Shaping a nanobody against a Clostridium McrB DNA-binding domain

The target is a Clostridium protein annotated as containing the DNA-binding domain of McrB, a subunit of a type IV methyl-directed restriction enzyme. The site spans a helical surface, neighboring strands and an acidic loop.

Target sequence: MNDLCNDIIFIIENYDLYTKAGMPLDSIKPIFDKVCDKLTRFLKDYEVEYNTIEGKPNKPFIPLYALRDPKFSKYMTQGIYVALLIKRNEGIYVSLNQGTENRKKIDILNDKNKFKRKANDIIATYGIEYKNNIIDDIDLTSNIHGNLKRPKSYEEGNIKAIYYDIEMLKLYPEKFLRDIIWFMELYRKVLLSGRSEVT

Starting nanobody: QVQLQESGGGLVQPGGSLRLSCAASGLTGSILYASWYRQAPGKERELVATTDSDGEYTQYADSVKGRFTISRDNAKNTVSLQMNSLKPEDTAVYYCNLGLGERYRTKPYWGQGTQVTVSS

Modelled complex:
């Protein structure tokens, strides 16, 4: 548990240096792989992957882990997933987010409002201890410069999130994992809540 | 603007007690975690006690376990450290650290410190 959060802290603290060529890929990619492996073992019913950091063509501004239920993961351009979004030098978001590929902006906005309403109902019913910790909005762009299109898409796709700074990761590593698990449950409940009315 | 006011420090004999308090004002959100740190002359700052928003995740440094108790009063936005059975090695400046929920993140705030001196 502490090893997972220590590896995530390493990424948070060193990714900016890596993007500016102050650190080689071989010094950070093994840590990304270790985090992926640890999350996969812990979240054994779920699929875990991270976006490429190798710079082909560009290193992403926002490295992330995507967590999906494999029963629904075939449709990457549809629906929602849980993202662990790394804000370099600051912290990490556990985010219920949307896939935006091959979707019209109006459809993304309408779905966001629908998912947010479903998530609010679920939090009110099952998540009273989370009322103070869950936020609606995330900030991935205030600490970077350049083409912000992709970071802004993650902000626009965000439905609900919990934020951990570096100190929270150090102090409460077991709480961090509990919150990830709870977000996976929230994600599944939101995915399934709209289907019962058709059948 | 968020402001932290620490109080309760002072001079005490070994075996005595003090209660530190950290009152927060200007809050726009909830206290998501609260910690006390201390720094003795010539030493690095160290965590003394920490607690999260509902108290479920509460931790103490080994050197103070059983003697110190962290507590919160959410109605008054106050965090306290009850220090019993004080020893000369507890002499330090004590700092309150609060993580406050804001629109986009949890933001840390620090007090200015309060001196605790334990001397015979």
């Amino acid at each position: 548990m502490n090893d997972l959060c220590n590896d995530i802290i390493f990424i948070i603290e060193n990714y900016d240096l890596y993007t500016k060529a102050g650190m080689p890929l071989d010094s950070i990619k093994p840590i990304f792989d270790k985090v992926c492996d640890k999350l996969t073992r812990f979240l054994k019913d779920y699929e875990v992957e991270y976006n490429t950091i190798e710079g082909k063509p560009n290193k992403p501004f926002i490295p992330l882990y995507a967590l999906r239920d494999p029963k629904f993961s075939k449709y990457m351009t549809q629906g929602i997933y849980v993202a662990l979004l790394i804000k370099r030098n600051e912290g990490i978001y556990v985010s219920l987010n949307q896939g935006t590929e091959n979707r019209k902006k109006i459809d993304i906005l309408n779905d966001k409002n629908k998912f947010k309403r479903k998530a609010n109902d679920i939090i009110a019913t099952y998540g009273i201890e989370y009322k103070n910790n869950i936020i609606d909005d995330i900030d991935l762009t205030s600490n970077i410069h350049g083409n912000l299109k992709r970071p802004k898409s993650y902000e626009e796709g965000n439905i609900k999130a919990i934020y951990y700074d570096i100190e929270m990761l150090k102090l409460y590593p077991e709480k961090f994992l509990r919150d990830i698990i709870w977000f996976m449950e929230l994600y599944r409940k939101v995915l399934l809540s709209g289907r019962s009315e058709v059948t | 603007q968020v402001q932290l006011q620490e109080s309760g420090g002072g001079l005490v004999q070994p075996g005595g007690s003090l209660r530190l308090s950290c009152a927060a004002s200007g809050l726009t959100g909830s206290i998501l975690y609260a910690s006390w740190y201390r720094q003795a002359p010539g030493k690095e700052r160290e965590l003394v006690a920490t607690t999260d928003s509902d108290g479920e995740y509460t931790q103490y440094a080994d050197s103070v376990k059983g003697r110190f108790t962290i507590s919160r009063d959410n109605a008054k936005n106050t965090v306290s450290l009850q220090m019993n059975s004080l020893k000369p090695e507890d002499t330090a400046v004590y700092y309150c650290n609060l993580g406050l929920g804001e629109r986009y993140r949890t933001k840390p705030y620090w007090g200015q410190g309060t001196q605790v001196t334990v001397s015979s």

Residues are numbered sequentially along each chain, not by an antibody scheme. Every substitution is in the nanobody, and each mutant is built on and compared with the working design, the best so far. All structures and outcomes here are computed predictions, presumably reasonable guesses but not measured results.

1. Problem: What do Thr50 to Asn and Ser53 to Tyr, both in CDR2, do together? Solution: The mutant is expected to be a weaker binder. Asn50 keeps threonine's contacts with target Leu171 and Tyr172, and Tyr53, replacing a marginal serine, hydrogen-bonds to target Asn132. However, nanobody Leu47 loses target Leu171 and nanobody Tyr57 loses target Glu174, which may outweigh the new bond.

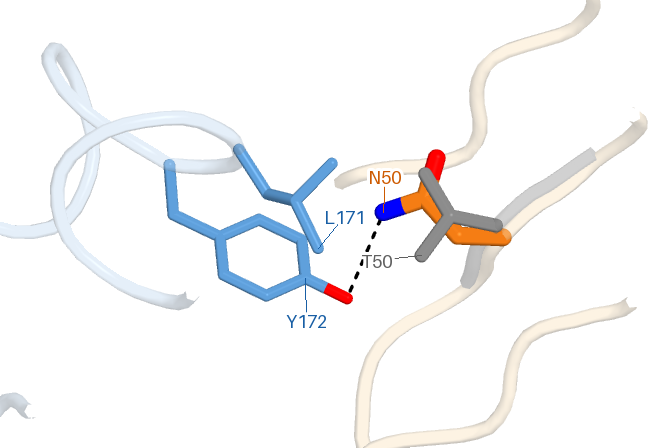
Thr50 to Asn beside Leu171 and Tyr172, with the old side chain gray, the new one orange and target residues blue. Only one of the repeated predictions is pictured each time, with dashes for its possible hydrogen bonds; the discussion ignores those that don't recur across predictions.

2. Problem: How does Thr106 to Leu in CDR3 fare? Solution: It is predicted to weaken binding greatly. Threonine rests against target Met168, whereas with leucine no reliable binding arrangement emerges. Leucine would seem a natural partner for methionine, but may be too bulky here.

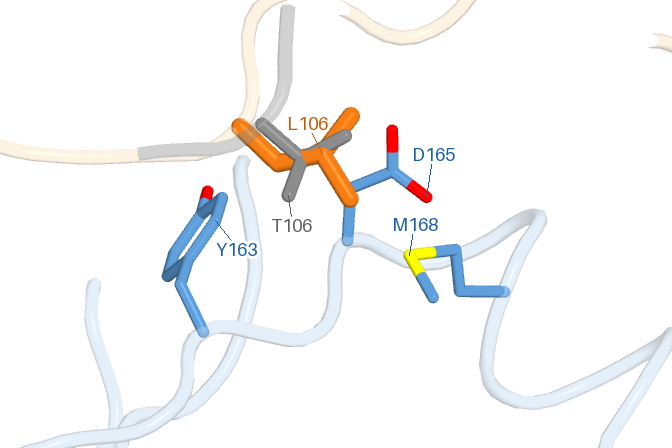
Thr106 to Leu near target Tyr163, Asp165 and Met168.

3. Problem: What follows from Tyr104 to Ser in CDR3? Solution: A large drop in affinity is expected. Tyrosine lies along target Asp137, Ile138 and Asp139 while its backbone hydrogen-bonds to target Tyr93. The mutant cannot be placed with confidence, perhaps because serine covers too little of that loop.

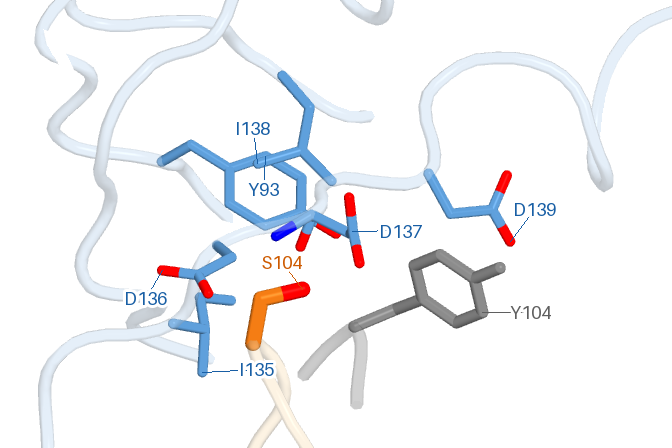
Tyr104 to Ser, overlaid on the earlier pose, with target Tyr93 and Asp137 to Asp139.

4. Problem: What about Tyr33 to Trp in CDR1 with Thr106 to Ile in CDR3? Solution: The pair is computed to be highly unfavorable. Both original residues touch target Met168, and Tyr33 also meets target Tyr172. The mutant's placement is uncertain; either larger side chain could crowd this shared patch.

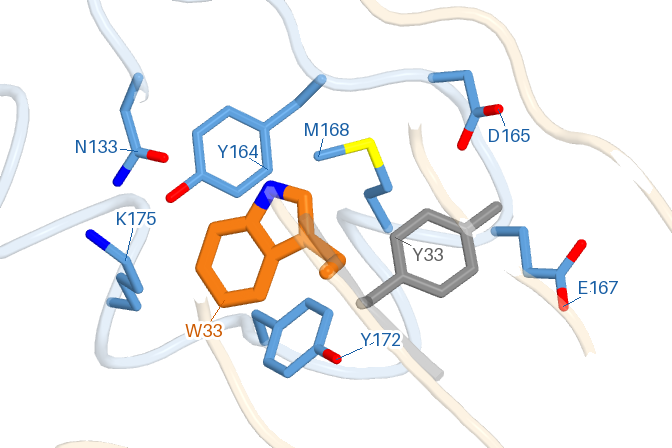
Tyr33 to Trp near target Glu167, Met168 and Tyr172.

5. Problem: What happens with Tyr104 to Ile? Solution: This mutant is expected to be a much weaker binder. No dependable complex is modelled, which suggests that hydrophobicity alone does not replace the broad ring against the target's acidic loop.

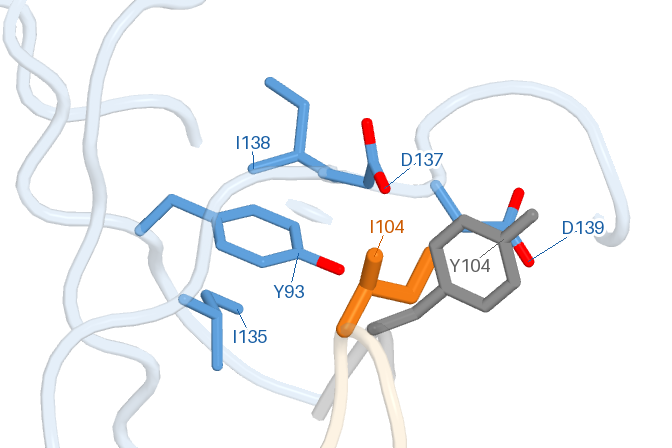
Tyr104 to Ile, overlaid on the earlier pose, with target Tyr93 and Asp137 to Asp139.

6. Problem: And with Tyr104 to Asn? Solution: Binding is predicted to weaken sharply, again without a trustworthy pose. An amide could hydrogen-bond to the target's aspartates, but presumably offers too little packing surface.

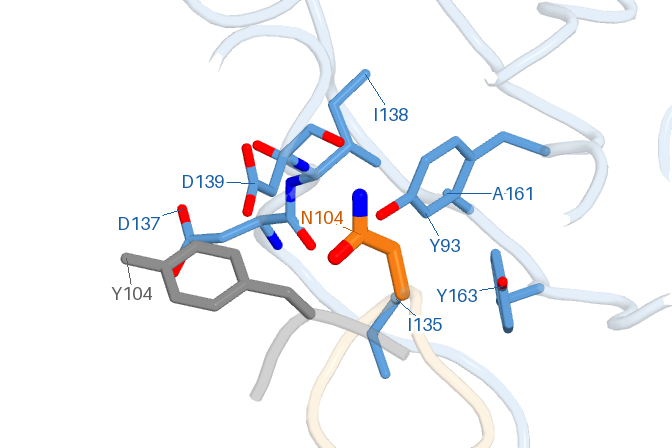
Tyr104 to Asn, overlaid on the earlier pose, with target Tyr93, Asp137 to Asp139 and Tyr163.

7. Problem: What is the effect of Tyr57 to Arg in CDR2? Solution: It is expected to reduce affinity greatly. Tyrosine sits against target Tyr172, Glu174 and Lys175; with arginine, the docking is doubtful. Arginine might pair with the glutamate, but it gives up the ring and brings positive charge near target Lys175 and Arg178.

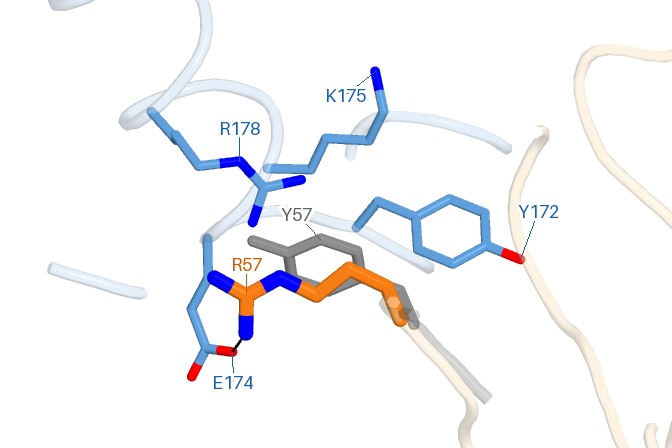
Tyr57 to Arg near target Tyr172, Glu174, Lys175 and Arg178.

8. Problem: How does Leu32 to Phe in CDR1 compare? Solution: It is computed to be unfavorable. Leucine touches target Asn132, and phenylalanine reaches target Asn133 as well. The contacts do not explain the loss, though a large nonpolar ring may suit these amides poorly.

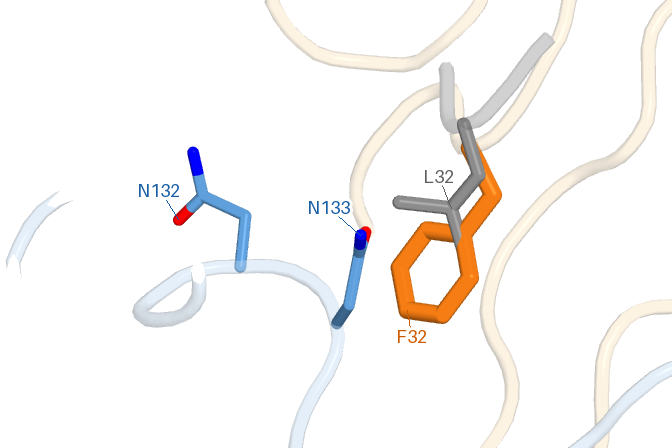
Leu32 to Phe beside target Asn132 and Asn133.

9. Problem: What does Asp54 to Asn in CDR2 do? Solution: It is predicted to strengthen binding, and it enters the working design. Neither residue touches the target consistently, so contacts give no explanation. Removing a negative charge might ease repulsion from target Glu129.

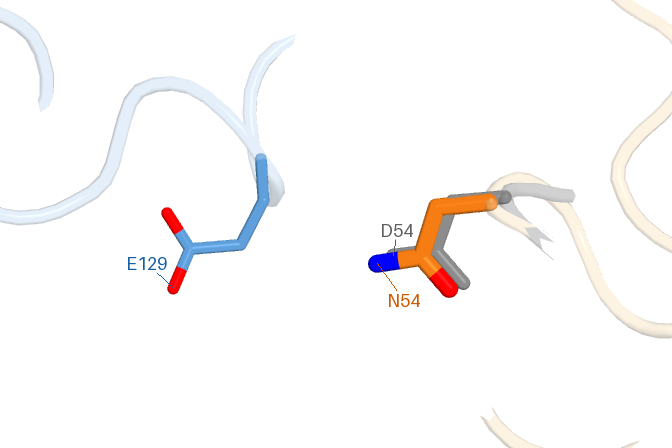
Asp54 to Asn with target Glu129.

10. Problem: What comes of Leu32 to Val? Solution: Affinity is expected to stay about the same, and leucine is kept. In the current working design, leucine meets target Asn132 and Asn133, while the shorter valine only grazes them and target Met168. Close packing here apparently adds little.

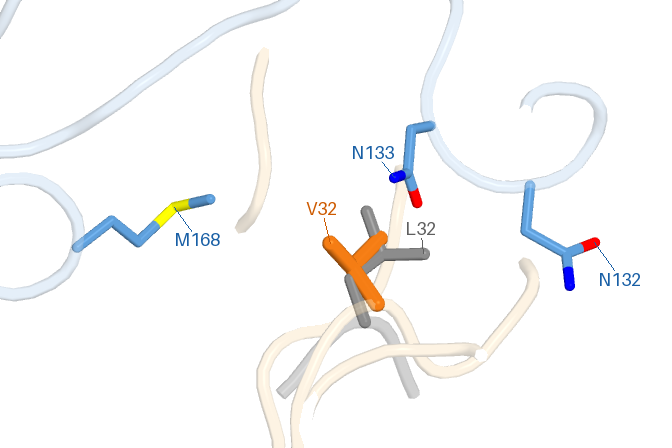
Leu32 to Val near target Asn132, Asn133 and Met168.

11. Problem: How do Ser30 to Leu in CDR1 and Tyr104 to Phe in CDR3 fare together? Solution: They are predicted to weaken binding greatly. Leu30 still touches target Asn132, and Phe104 keeps tyrosine's contacts. Nanobody Tyr57 gains a hydrogen bond to target Arg178, but nanobody Asp52 loses its salt bridge to target Lys175. That loss may matter, as may either missing hydroxyl; the substitutions cannot be judged separately.

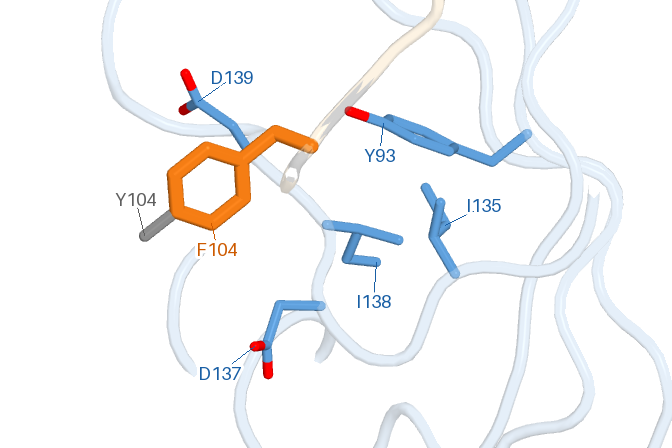
Tyr104 to Phe with target Tyr93 and Asp137 to Asp139.

12. Problem: What if Tyr57 to Arg is combined with Tyr104 to Lys? Solution: The result is expected to be a far weaker binder, with no convincing pose. Both rings that lay against the target are gone. Lysine might complement the acidic loop, but Arg57 was already very unfavorable alone, so lysine's own effect is unknown.

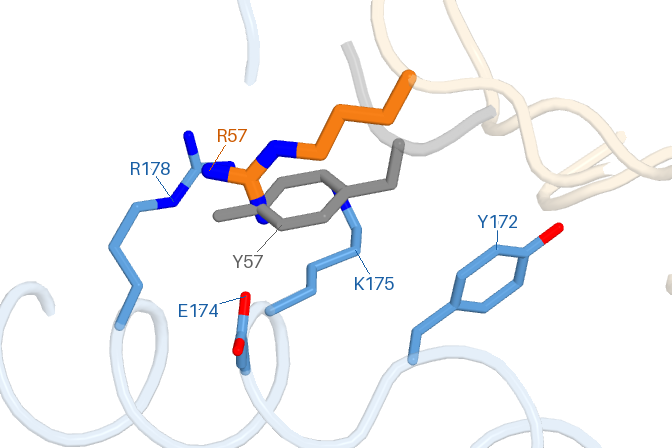
Tyr57 to Arg, overlaid on the earlier pose, with target Tyr172, Glu174, Lys175 and Arg178.

13. Problem: What do Thr50 to Asn in CDR2 and Arg105 to Lys in CDR3 do together? Solution: They are expected to enhance affinity, and both join the working design. Asn50 keeps the hydrogen bond to target Tyr172 but packs less. Lys105 stays against target Tyr163 and forms a salt bridge with target Glu90, which arginine made in the starting design but lacked in the working one. That bridge may help, though neither substitution is tested alone.

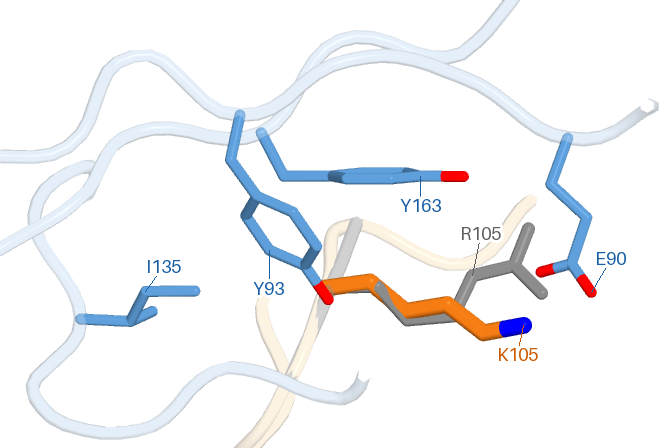
Arg105 to Lys near target Glu90, Tyr93, Ile135 and Tyr163.

14. Problem: What about Asn50 to Thr in CDR2 with Glu102 to Gly in CDR3? Solution: This combination is computed to be unfavorable. Thr50 keeps the hydrogen bond and regains packing with target Leu171 and Tyr172, while position 102 only brushes target Ile135 either way. The contacts do not account for the decline; glycine may loosen CDR3, or asparagine may suit position 50 better.

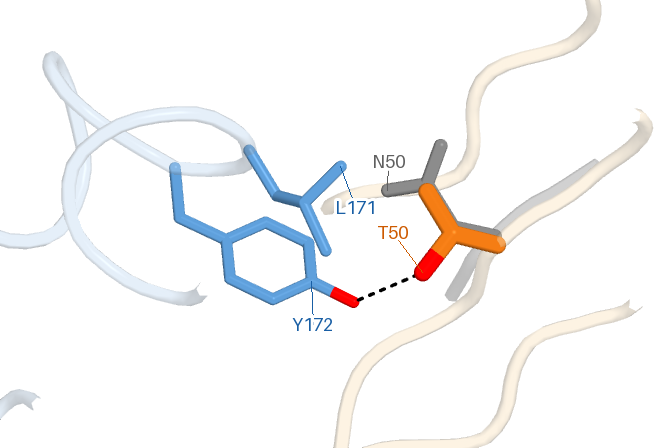
Asn50 to Thr beside target Leu171 and Tyr172.

15. Problem: How does Tyr104 to Val perform? Solution: It is expected to reduce affinity. Valine retains the backbone bond to target Tyr93 and touches the same loop residues. Nanobody Asn50 gains contact with target Leu171, but nanobody Arg103 stops packing against target Asp137. The smaller side chain probably supports this part of the interface less well.

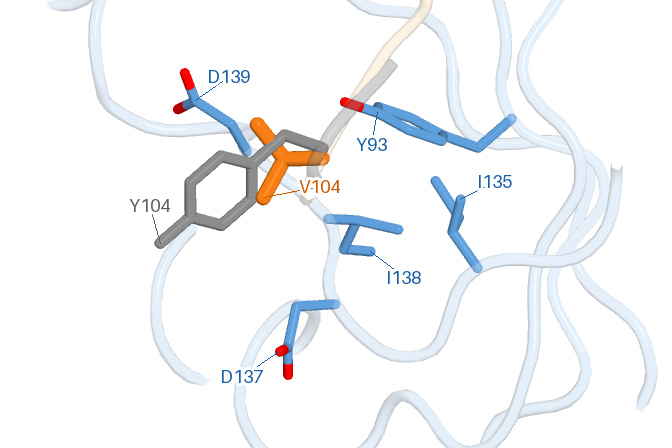
Tyr104 to Val with target Tyr93 and Asp137 to Asp139.

16. Problem: What follows from Thr106 to Pro? Solution: Binding is predicted to weaken markedly. Threonine now only skims target Tyr163 and Asp165, whereas proline presses on Tyr163. The nanobody shifts, and its Asp52 loses the salt bridge to target Lys175. Proline's rigid backbone may reshape CDR3.

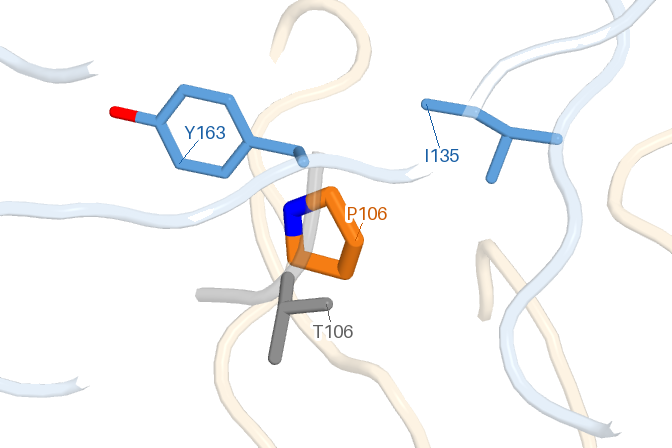
Thr106 to Pro near target Ile135 and Tyr163.

17. Problem: What happens when Ser30 to Pro accompanies Thr106 to Pro? Solution: The pair is computed to be strongly unfavorable. Pro30 touches target Asn132 but lacks serine's hydrogen bond to it, and Pro106 again meets target Tyr163. The nanobody's framework Tyr37 also loses its hydrogen bond to target Glu167. Pro106 alone fared similarly, so the share due to Pro30 is unclear.

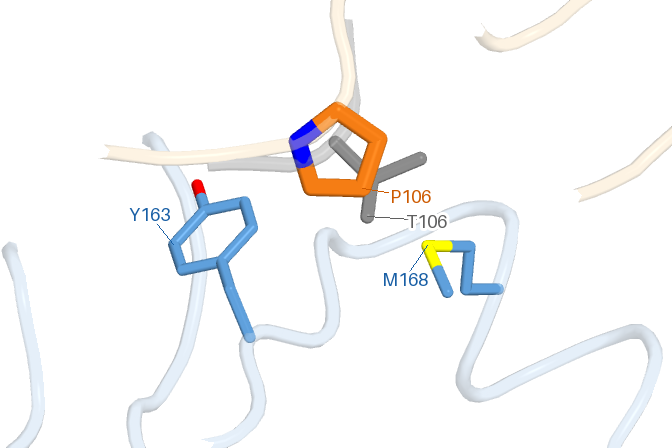
Thr106 to Pro near target Tyr163 and Met168.

The best design overall is mutant 13, carrying Thr50 to Asn, Asp54 to Asn and Arg105 to Lys. It is expected to be a much stronger binder than the starting nanobody, and its interface is predicted with confidence.

Final sequence: QVQLQESGGGLVQPGGSLRLSCAASGLTGSILYASWYRQAPGKERELVANTDSNGEYTQYADSVKGRFTISRDNAKNTVSLQMNSLKPEDTAVYYCNLGLGERYKTKPYWGQGTQVTVSS

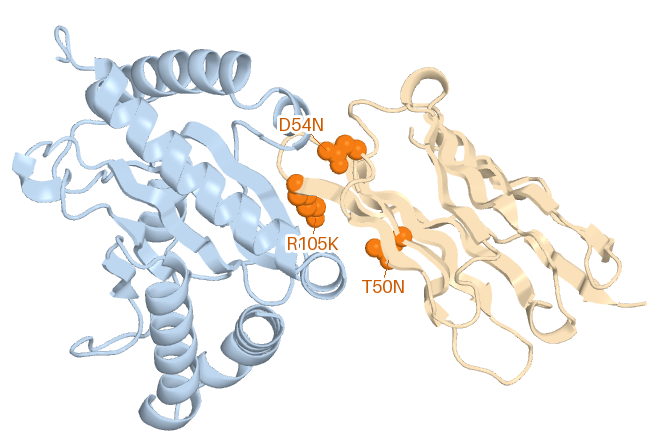
The whole final complex, with the target pale blue, the nanobody pale orange and the changed side chains as orange spheres.

For this target, the predictions favor tyrosine at nanobody position 104, along the acidic loop, and at 57, against target Tyr172, Glu174, Lys175 and Arg178. Nanobody Tyr33 covers target Met168 and Tyr172, though it is never varied alone.

Complementary charges surround these rings in the favored model: nanobody Asp52, Glu56, Arg103 and Lys105 pair with target Lys175, Arg178, Asp137 and Glu90, respectively. Polar groups on nanobody Ser30, Tyr37 and Asn50 hydrogen-bond to target Asn132, Glu167 and Tyr172. Neutral asparagine is preferred over aspartate at nanobody position 54, and either leucine or valine serves at 32.

The predictions argue against smaller, nonaromatic residues at nanobody position 104, arginine at 57, phenylalanine at 32, and leucine or proline in place of Thr106. They favor modest substitutions that preserve the tyrosines and salt bridges over added bulk.